# Fitting a minibinder to a DUF3168 domain-containing protein

A histidine sits in a loop of the target, a DUF3168 domain-containing protein, offering a ring that can both pack against other side chains and form hydrogen bonds. A lysine-rich stretch follows it, and a helix with polar residues and small alanines lies nearby. An 85-residue minibinder is modelled across this surface.

The target sequence, possibly one domain of the full protein: MTLIVHPDVDQLAVDYFANALAAQGHAQHVGKKVPTKNRPDRFLRVFSNGGPDVSLIATRAQIVAQLYDIDGPRCAATANLVAGLGKAAVGYLFDGYPHVAEARKLGGPTDLDDPDVKTHVRYQVVLEWLIRAKH

The starting binder: GERHRIRAMPQPADLPTVVRFYPSDDPAGPSSDNPIASFEVSPDLDVTEIGNFADDDDEEAALRAASSPEAAERMRRVVRAARRQ

Co-folded model of the target and the binder:
């Protein structure tokens, strides 16, 4: 049996969305945590919430994307864009390998306040990616 | 070693590329696997800051200086290399 190591899905998501948003004219800070200083007017927090293995080499991962913006209507529009981009991630090359084999939206966009970030509106989108390990 | 790691992913040359700076692996460096600065590099290699979370003092102004001619050229070099992948 060959040792199978799954990719860093958080970094994959950050890499993907940063360039994908820029390609749509919506370049903004993308990271897995909310910035604690010099917070920009708009940014995307994205991370993997994990999920079950469906084979030795494949995992269904929930991808949580949280759009923050001081402007509510713009935040909602960007959340719809992110939902579309998240579904279009199939075939994206991460370290030269197309780890995202399937993609769908599980939920959102949802207006979901962050009580610790009162200056920004937050919309959340939840996606599911089927992640295949390089084998 | 370097205080910060630069990350730029492959992107078609006719599209903008986001360059992100991450903390050094040095335990004394900034914490977190979150980027501490982000820049947009246009297809024409123009650099625009889109996020910078460094404190405003001389030692931490290095990330603010990333838009300097020298640092911008480093980002352009990284982006050119990423386009060839």
């Amino acid at each position: 049996m060959t040792l199978i190591v799954h990719p860093d899905v958080d970094q994959l998501a950050v890499d993907y969305f940063a360039n994908a948003l820029a390609a749509q004219g919506h370049a903004q800070h993308v990271g897995k945590k909310v910035p604690t200083k010099n917070r920009p007017d708009r940014f995307l927090r994205v991370f993997s919430n994990g999920g079950p293995d469906v084979s030795l080499i494949a995992t269904r991962a929930q991808i949580v994307a949280q759009l923050y913006d001081i402007d509510g209507p713009r935040c909602a529009a960007t959340a719809n864009l992110v939902a579309g981009l998240g579904k279009a991630a199939v075939g994206y090359l991460f370290d030269g390998y197309p780890h995202v084999a399937e993609a769908r939206k599980l939920g959102g966009p949802t207006d979901l306040d962050d009580p610790d970030v009162k200056t920004h509106v937050r919309y959340q989108v939840v996606l599911e990616w089927l992640i295949r390990a390089k084998h | 070693g370097e205080r910060h790691r630069i990350r730029a992913m492959p992107q078609p040359a006719d599209l903008p590329t986001v360059v992100r700076f991450y903390p050094s692996d040095d335990p004394a460096g900034p914490s977190s696997d979150n980027p501490i600065a982000s820049f947009e590099v246009s297809p024409d290699l123009d650099v625009t800051e889109i996020g910078n979370f460094a404190d405003d003092d001389d030692e931490e102004a290095a990330l603010r200086a990333a838009s300097s001619p020298e640092a911008a050229e480093r980002m352009r070099r990284v982006v050119r290399a990423a386009r060839r992948q």

All structures and binding effects here are computed, and none is measured by experiment. Each variant is made from the best design so far, the incumbent, and compared with it. Mutations always refer to the binder.

## The binder's loops and outlying positions

What does R7W/Q11T/P35Y do to the starting design? It comes out far behind in the prediction. In the incumbent, binder R7 forms a salt bridge with target D15, binder Q11 lies against target N19, and binder P35 meets target H29. The variant cannot be placed reliably on the target. Losing a charge while adding bulky rings may disturb the fit, but no single mutation can be blamed.

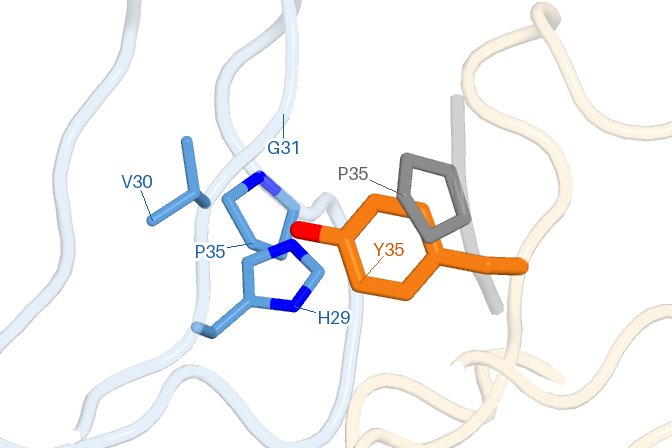
P35Y overlaid on the incumbent's pose near target H29, V30 and G31, with the old side chain gray, the new one orange and target residues blue. Dashes in these pictures mark polar contacts in a single prediction; the text follows the consensus of the predictions, so the two can differ.

How does R7K/L15G/F53W fare? Its predicted effect is strongly negative, and no dependable binding pose emerges. Lysine keeps the charge of binder R7, glycine removes a side chain that grazes target A23, and tryptophan enlarges a ring lodged among target H29, P35, N38 and P40. Altered reach, a looser loop or crowding could each contribute.

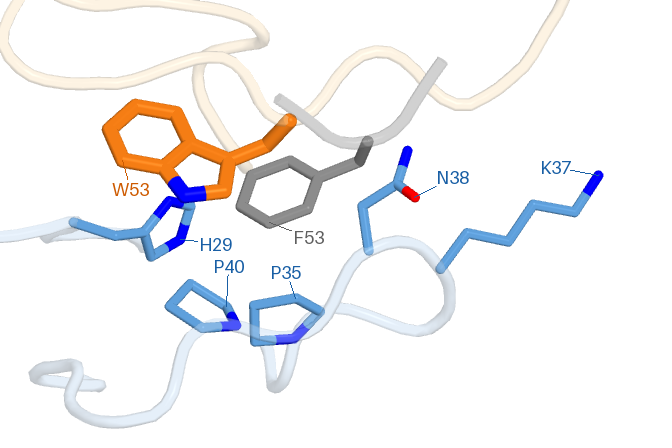
F53W beside target H29, P35, N38 and P40.

What about A82R, in the binder's second helix? This variant falls far behind in the prediction. Binder A82 has no lasting contact with the target, yet with arginine there the arrangement of the complex becomes uncertain. The contacts do not explain this result.

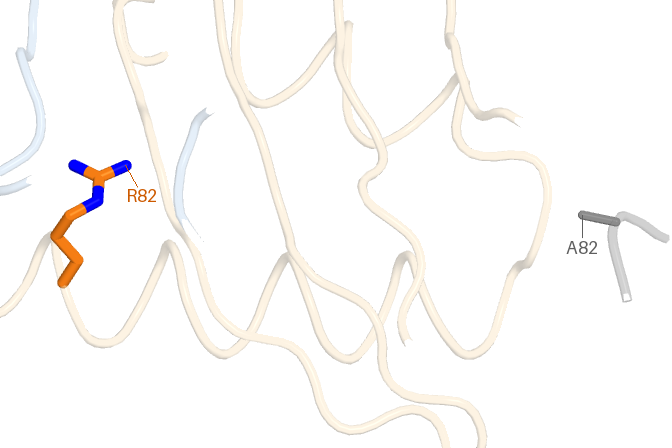
A82R overlaid on the incumbent's pose, with no target residue near enough to draw.

## Around the target's histidine

What happens with I50H, on the binder's fourth strand? The predicted effect is negative. Isoleucine rests against target A27 and Q28, whereas histidine keeps only A27. A branched, nonpolar side chain seems to fit this stretch of loop better than a flat, polar ring.

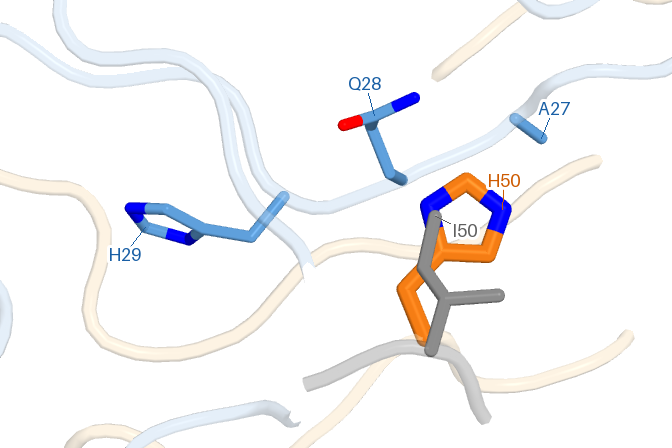
I50H next to target A27, Q28 and H29.

Where does P35Q leave the design? It comes out about level in the prediction, so the mutation is not kept. Glutamine trades proline's packing against target H29 for a hydrogen bond to the backbone of target V30. Binder S32 gains contacts with target D10, Q11 and K32, while binder N34 loses its hold on target K32 and K33. The gains and losses may cancel.

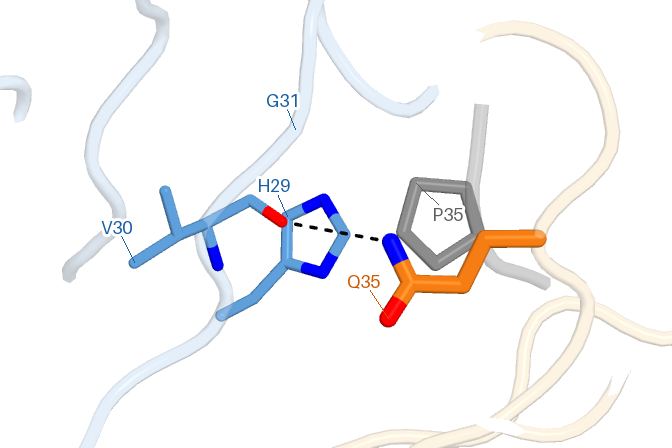
P35Q alongside target H29, V30 and G31.

## The target's helix and lysine-rich loop

What follows from Y22H, on the binder's second strand? The prediction puts it far behind. Binder Y22 forms a hydrogen bond with target Q11, and with histidine the binder has no clear placement. Histidine can also form hydrogen bonds, but it may be too short to span this gap.

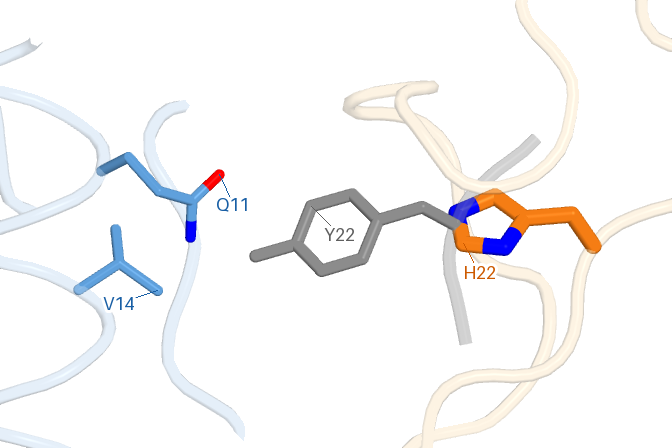
Y22H overlaid on the incumbent's pose near target Q11 and V14.

And V18W, on the same strand? The predicted effect is large and negative. Binder V18 nestles against target A18 while its backbone bonds to target N19. The variant yields no trustworthy pose, plausibly because tryptophan is too bulky for a spot where strand and helix come so close.

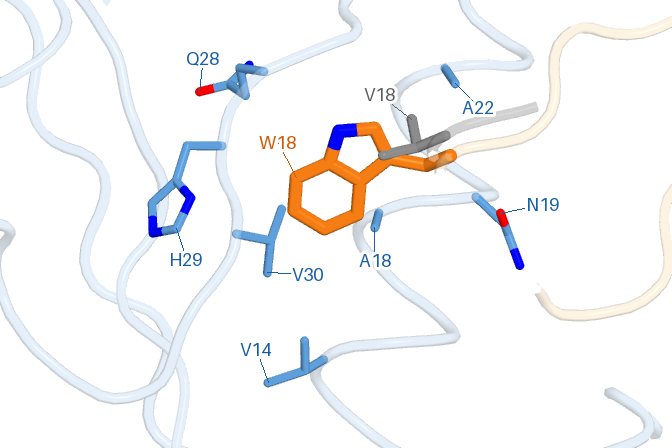
V18W among target V14, A18, N19 and A22.

How does P10Q/N34S/D55Y compare? It comes out behind in the prediction. Serine preserves the hydrogen bonds from binder N34 to the backbone of target K32 and K33. Tyrosine swaps the salt bridge between binder D55 and target K37 for packing against target P35, and binder D57 takes over that lysine. Binder position 10 loses its faint touch on target N19, and neighbouring binder M9 loses its backbone hydrogen bond to N19. The cost cannot be assigned to any one mutation.

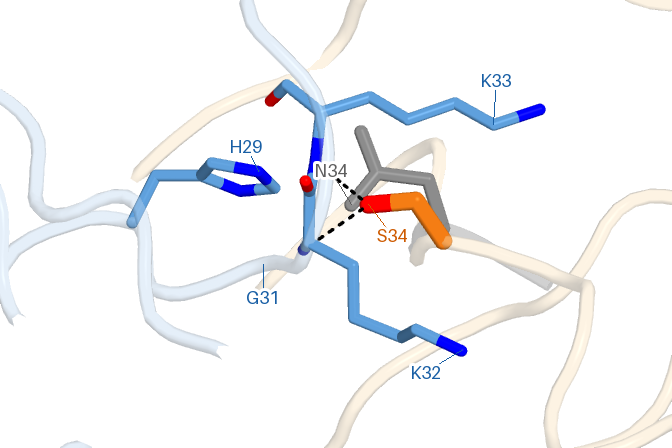
N34S near target H29, G31, K32 and K33.

What is the effect of R20M/I50T/E60D? The design drops far behind in the prediction, with no reliable pose to inspect. Methionine cannot reproduce the salt bridge from binder R20 to target D15. Threonine offers less nonpolar surface to target A27 and Q28, and aspartate shortens a side chain that only just reaches target K37. Their separate effects remain unknown.

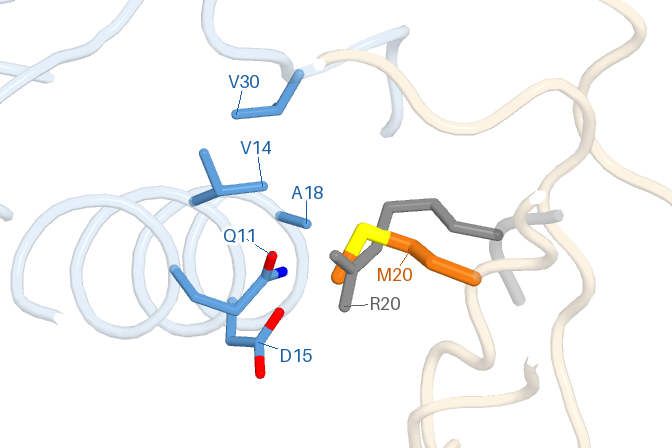
R20M facing target V14, D15 and A18.

What does Y22S change? Its predicted effect is strongly negative, and the binder again lacks a settled position. Serine has a hydroxyl, as tyrosine does, but holds it much nearer the backbone. Together with the histidine result, this suggests that bonding to target Q11 takes tyrosine's length, though its ring may also support the binder's own fold.

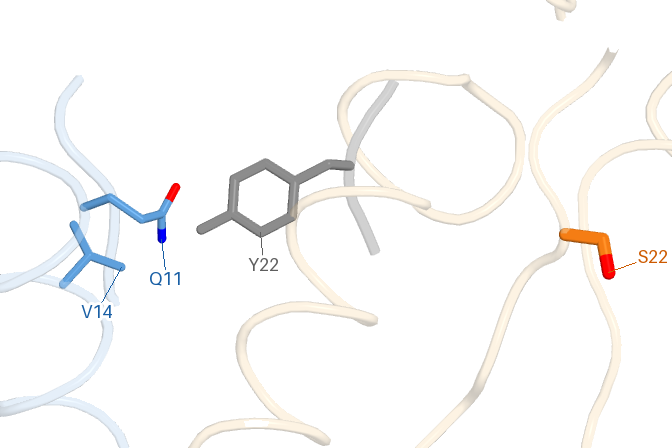
Y22S overlaid on the incumbent's pose beside target Q11 and V14.

## The target loop from A27 to P40

How does the design respond to F53Y? It comes out ahead in the prediction and becomes the incumbent. The ring stays against target H29 and P40 but gives up target P35 and N38. Elsewhere, binder P10 and P12 gain packing against target F94. Tyrosine keeps the aromatic shape and adds a polar tip, which may suit this partly polar loop, although the benefit could also come from a shift in how the binder sits.

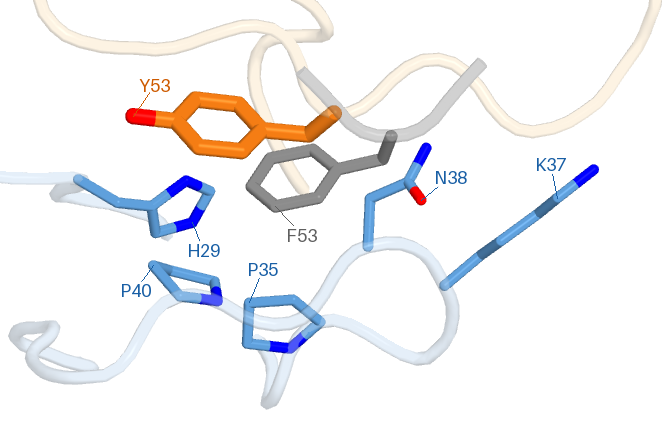
F53Y among target H29, P35, N38 and P40.

With that tyrosine in place, what does I50L do? The predicted effect is negative. Like histidine, leucine retains target A27 and loses Q28. Binder N34 also leaves target H29, and new contacts with target Y92, N19 and A23 apparently do not compensate. Leucine and isoleucine are the same size, so the position of the branch probably matters.

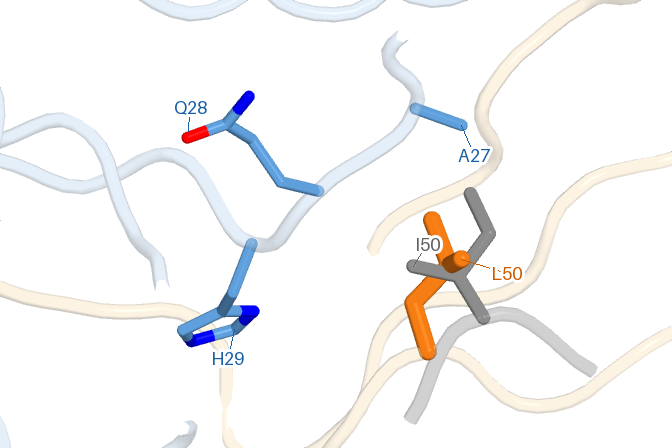
I50L beside target A27, Q28 and H29.

## Around target Q11 and D15

Where does M9L/R20H/P35Q land? It lands behind the incumbent in the prediction. At binder position 9, leucine still touches target D15 and N19, but loses methionine's packing against target Y16 and Y97 and the backbone bond to N19. Binder H20 lacks arginine's salt bridge to target D15, and binder Q35 only skims target V14 and V30. Binder P10 and P12 also part from target F94. Weaker packing on the aromatic patch is a plausible cause, though not an isolated one.

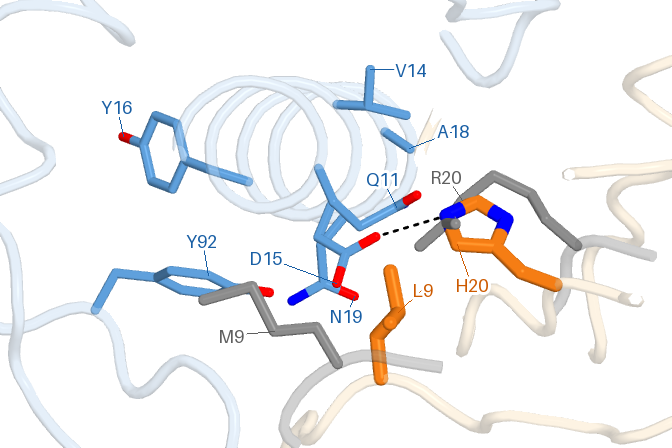
M9L and R20H near target V14, D15, Y16 and N19.

What comes of R20H/S31T/S32A? The predicted effect is positive, and these mutations join F53Y in the incumbent. Histidine again gives up the salt bridge to target D15, but binder T31 now leans on target Q11, while binder A32 just brushes target K32. Binder R7 gains a hydrogen bond to target Y97, and binder V18 gains packing against target N19, although binder M9 loses its backbone bond there. The salt bridge from position 20 thus looks dispensable in this setting, but the credit belongs to the set as a whole.

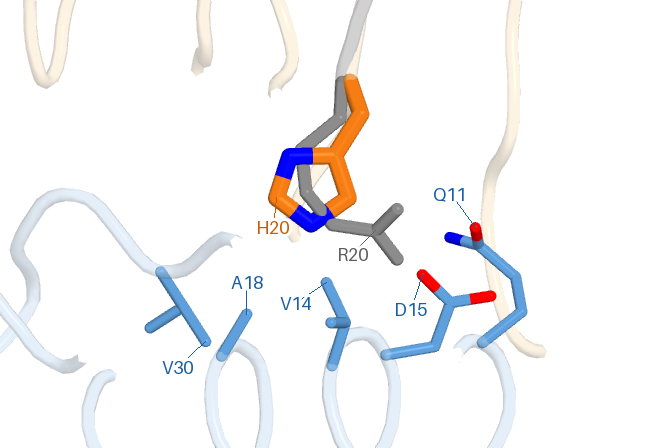
R20H facing target V14, D15, A18 and V30.

## The end of the target's helix

How does I50L behave in this background? It comes out far behind in the prediction. Leucine once more holds target A27 without Q28. Binder M9 also loses target Y16 and Y97, while binder R7 exchanges its bond to target Y97 for a salt bridge with target D95. The recurring loss of Q28 strengthens the inference that isoleucine's shape helps seat the binder.

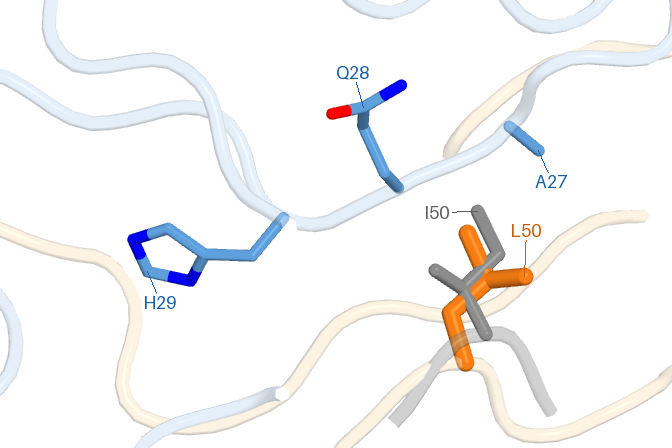
I50L with target A27, Q28 and H29.

Does L15M make a difference? It does, and the predicted effect is negative. Both leucine and methionine lie against target A23, so the contacts offer no explanation. Methionine's greater flexibility is one possible cost.

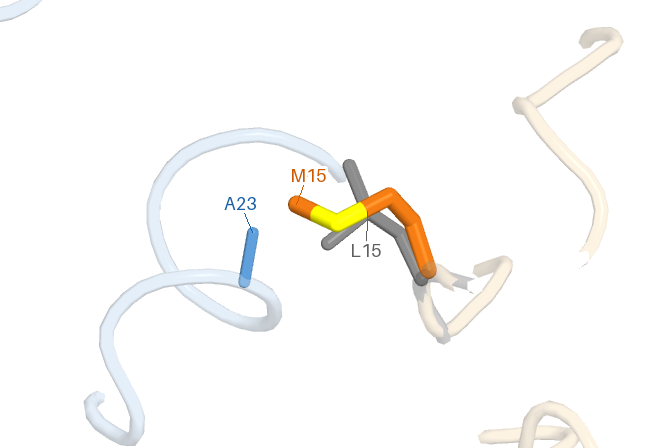
L15M next to target A23.

## The target loop from V30 to N38

What does N34P bring? The variant ends up far behind in the prediction, without a credible pose. Binder N34 touches target H29 and K33 and forms hydrogen bonds to the backbone of target K32 and K33. Serine kept those bonds earlier, but proline has no polar side chain and restricts the backbone, either of which could spoil the fit between the loops.

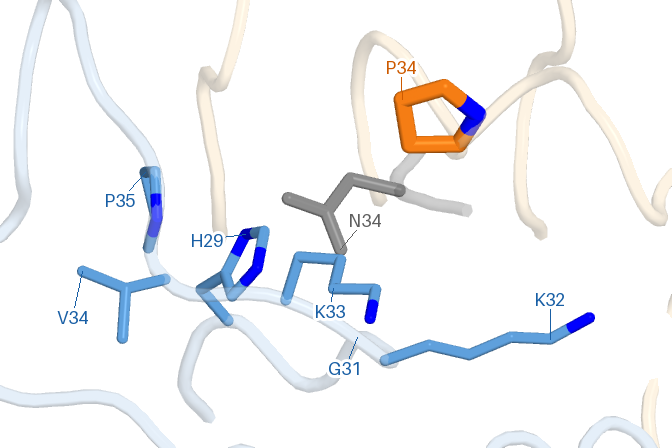
N34P overlaid on the incumbent's pose near target H29, K32 and K33.

What does P35Q do on the present incumbent? It comes out ahead in the prediction and is kept. Glutamine again exchanges packing against target H29 for a hydrogen bond to the backbone of target V30. Binder H20 gains a hydrogen bond to target D15 as binder R7 loses its salt bridge there. Binder M9 and A32 add packing against target N19 and D10, respectively, while binder D33 sheds some contact with target K32 and K33. The same mutation was neutral in the starting design, so its value appears to depend on the changes made since.

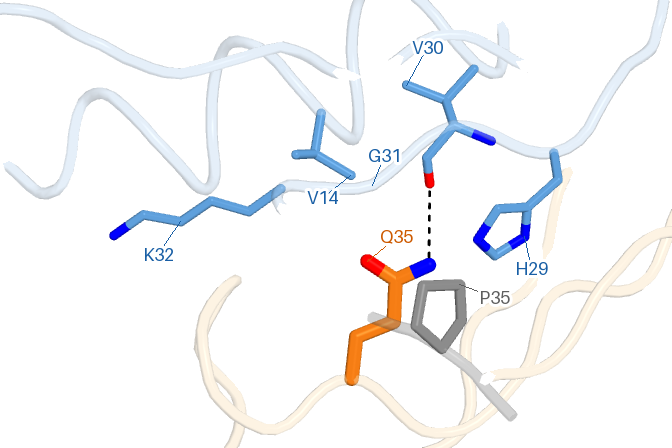
P35Q among target V14, H29, V30 and K32.

And what of N52G? Its predicted effect is strongly negative. Binder N52 rests against target N38 and forms a hydrogen bond with it, whereas glycine pairs backbone to backbone with target T36 and K37. Binder D57 loses its salt bridge to target K37, although binder R7 regains its bridge to target D15. The new bonds seem a poor substitute for asparagine's side chain, and glycine may also loosen the strand.

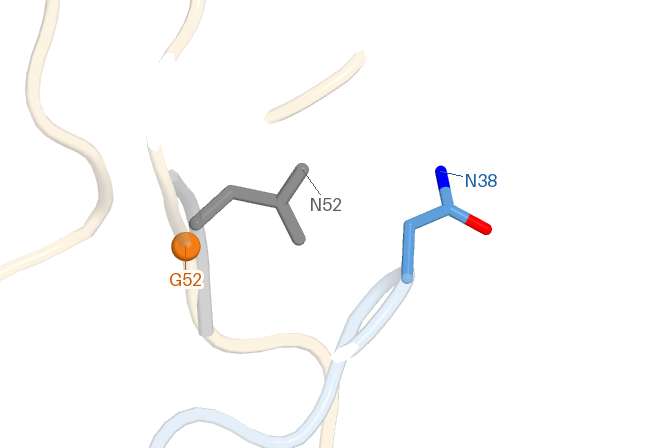
N52G beside target N38.

## The whole interface

The best design carries R20H/S31T/S32A/P35Q/F53Y. It comes out far ahead of the start in the prediction, and its interface is modelled with confidence.

Its sequence: GERHRIRAMPQPADLPTVVHFYPSDDPAGPTADNQIASFEVSPDLDVTEIGNYADDDDEEAALRAASSPEAAERMRRVVRAARRQ

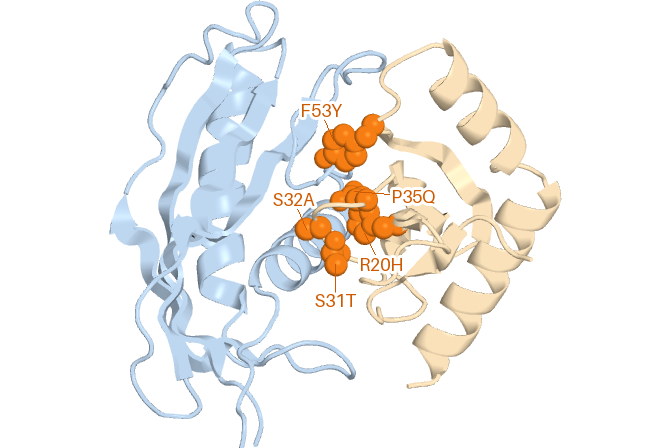
The final complex, with the target pale blue, the binder pale orange and the side chains that differ from the start as orange spheres.

What does this target want from a binder? Along the target's helix, the predictions favor a compact valine at binder position 18 against target A18 and N19, a tyrosine at 22 reaching target Q11, and leucine over methionine at 15 beside target A23. The best design also keeps binder M9 against target Y16, F94 and Y97. Histidine serves at binder position 20, opposite target D15, when accompanied by binder T31 and A32.

Along the target's loop, they favor isoleucine at binder position 50 against target Q28, and tyrosine at 53, which in the final model both packs against target H29 and forms a hydrogen bond with it. Amide side chains suit binder position 52, facing target N38, and, given the other retained mutations, position 35, facing the backbone of target V30. The acidic binder residues D33 and D57 pair with target K32 and K37.

The predictions argue against a bulky ring at binder position 18, shorter side chains at 22, proline at 34, leucine or histidine at 50, glycine at 52 and, away from the interface, arginine at 82. Overall, they favor preserving close shape matches and judging each new polar contact together with its neighbours.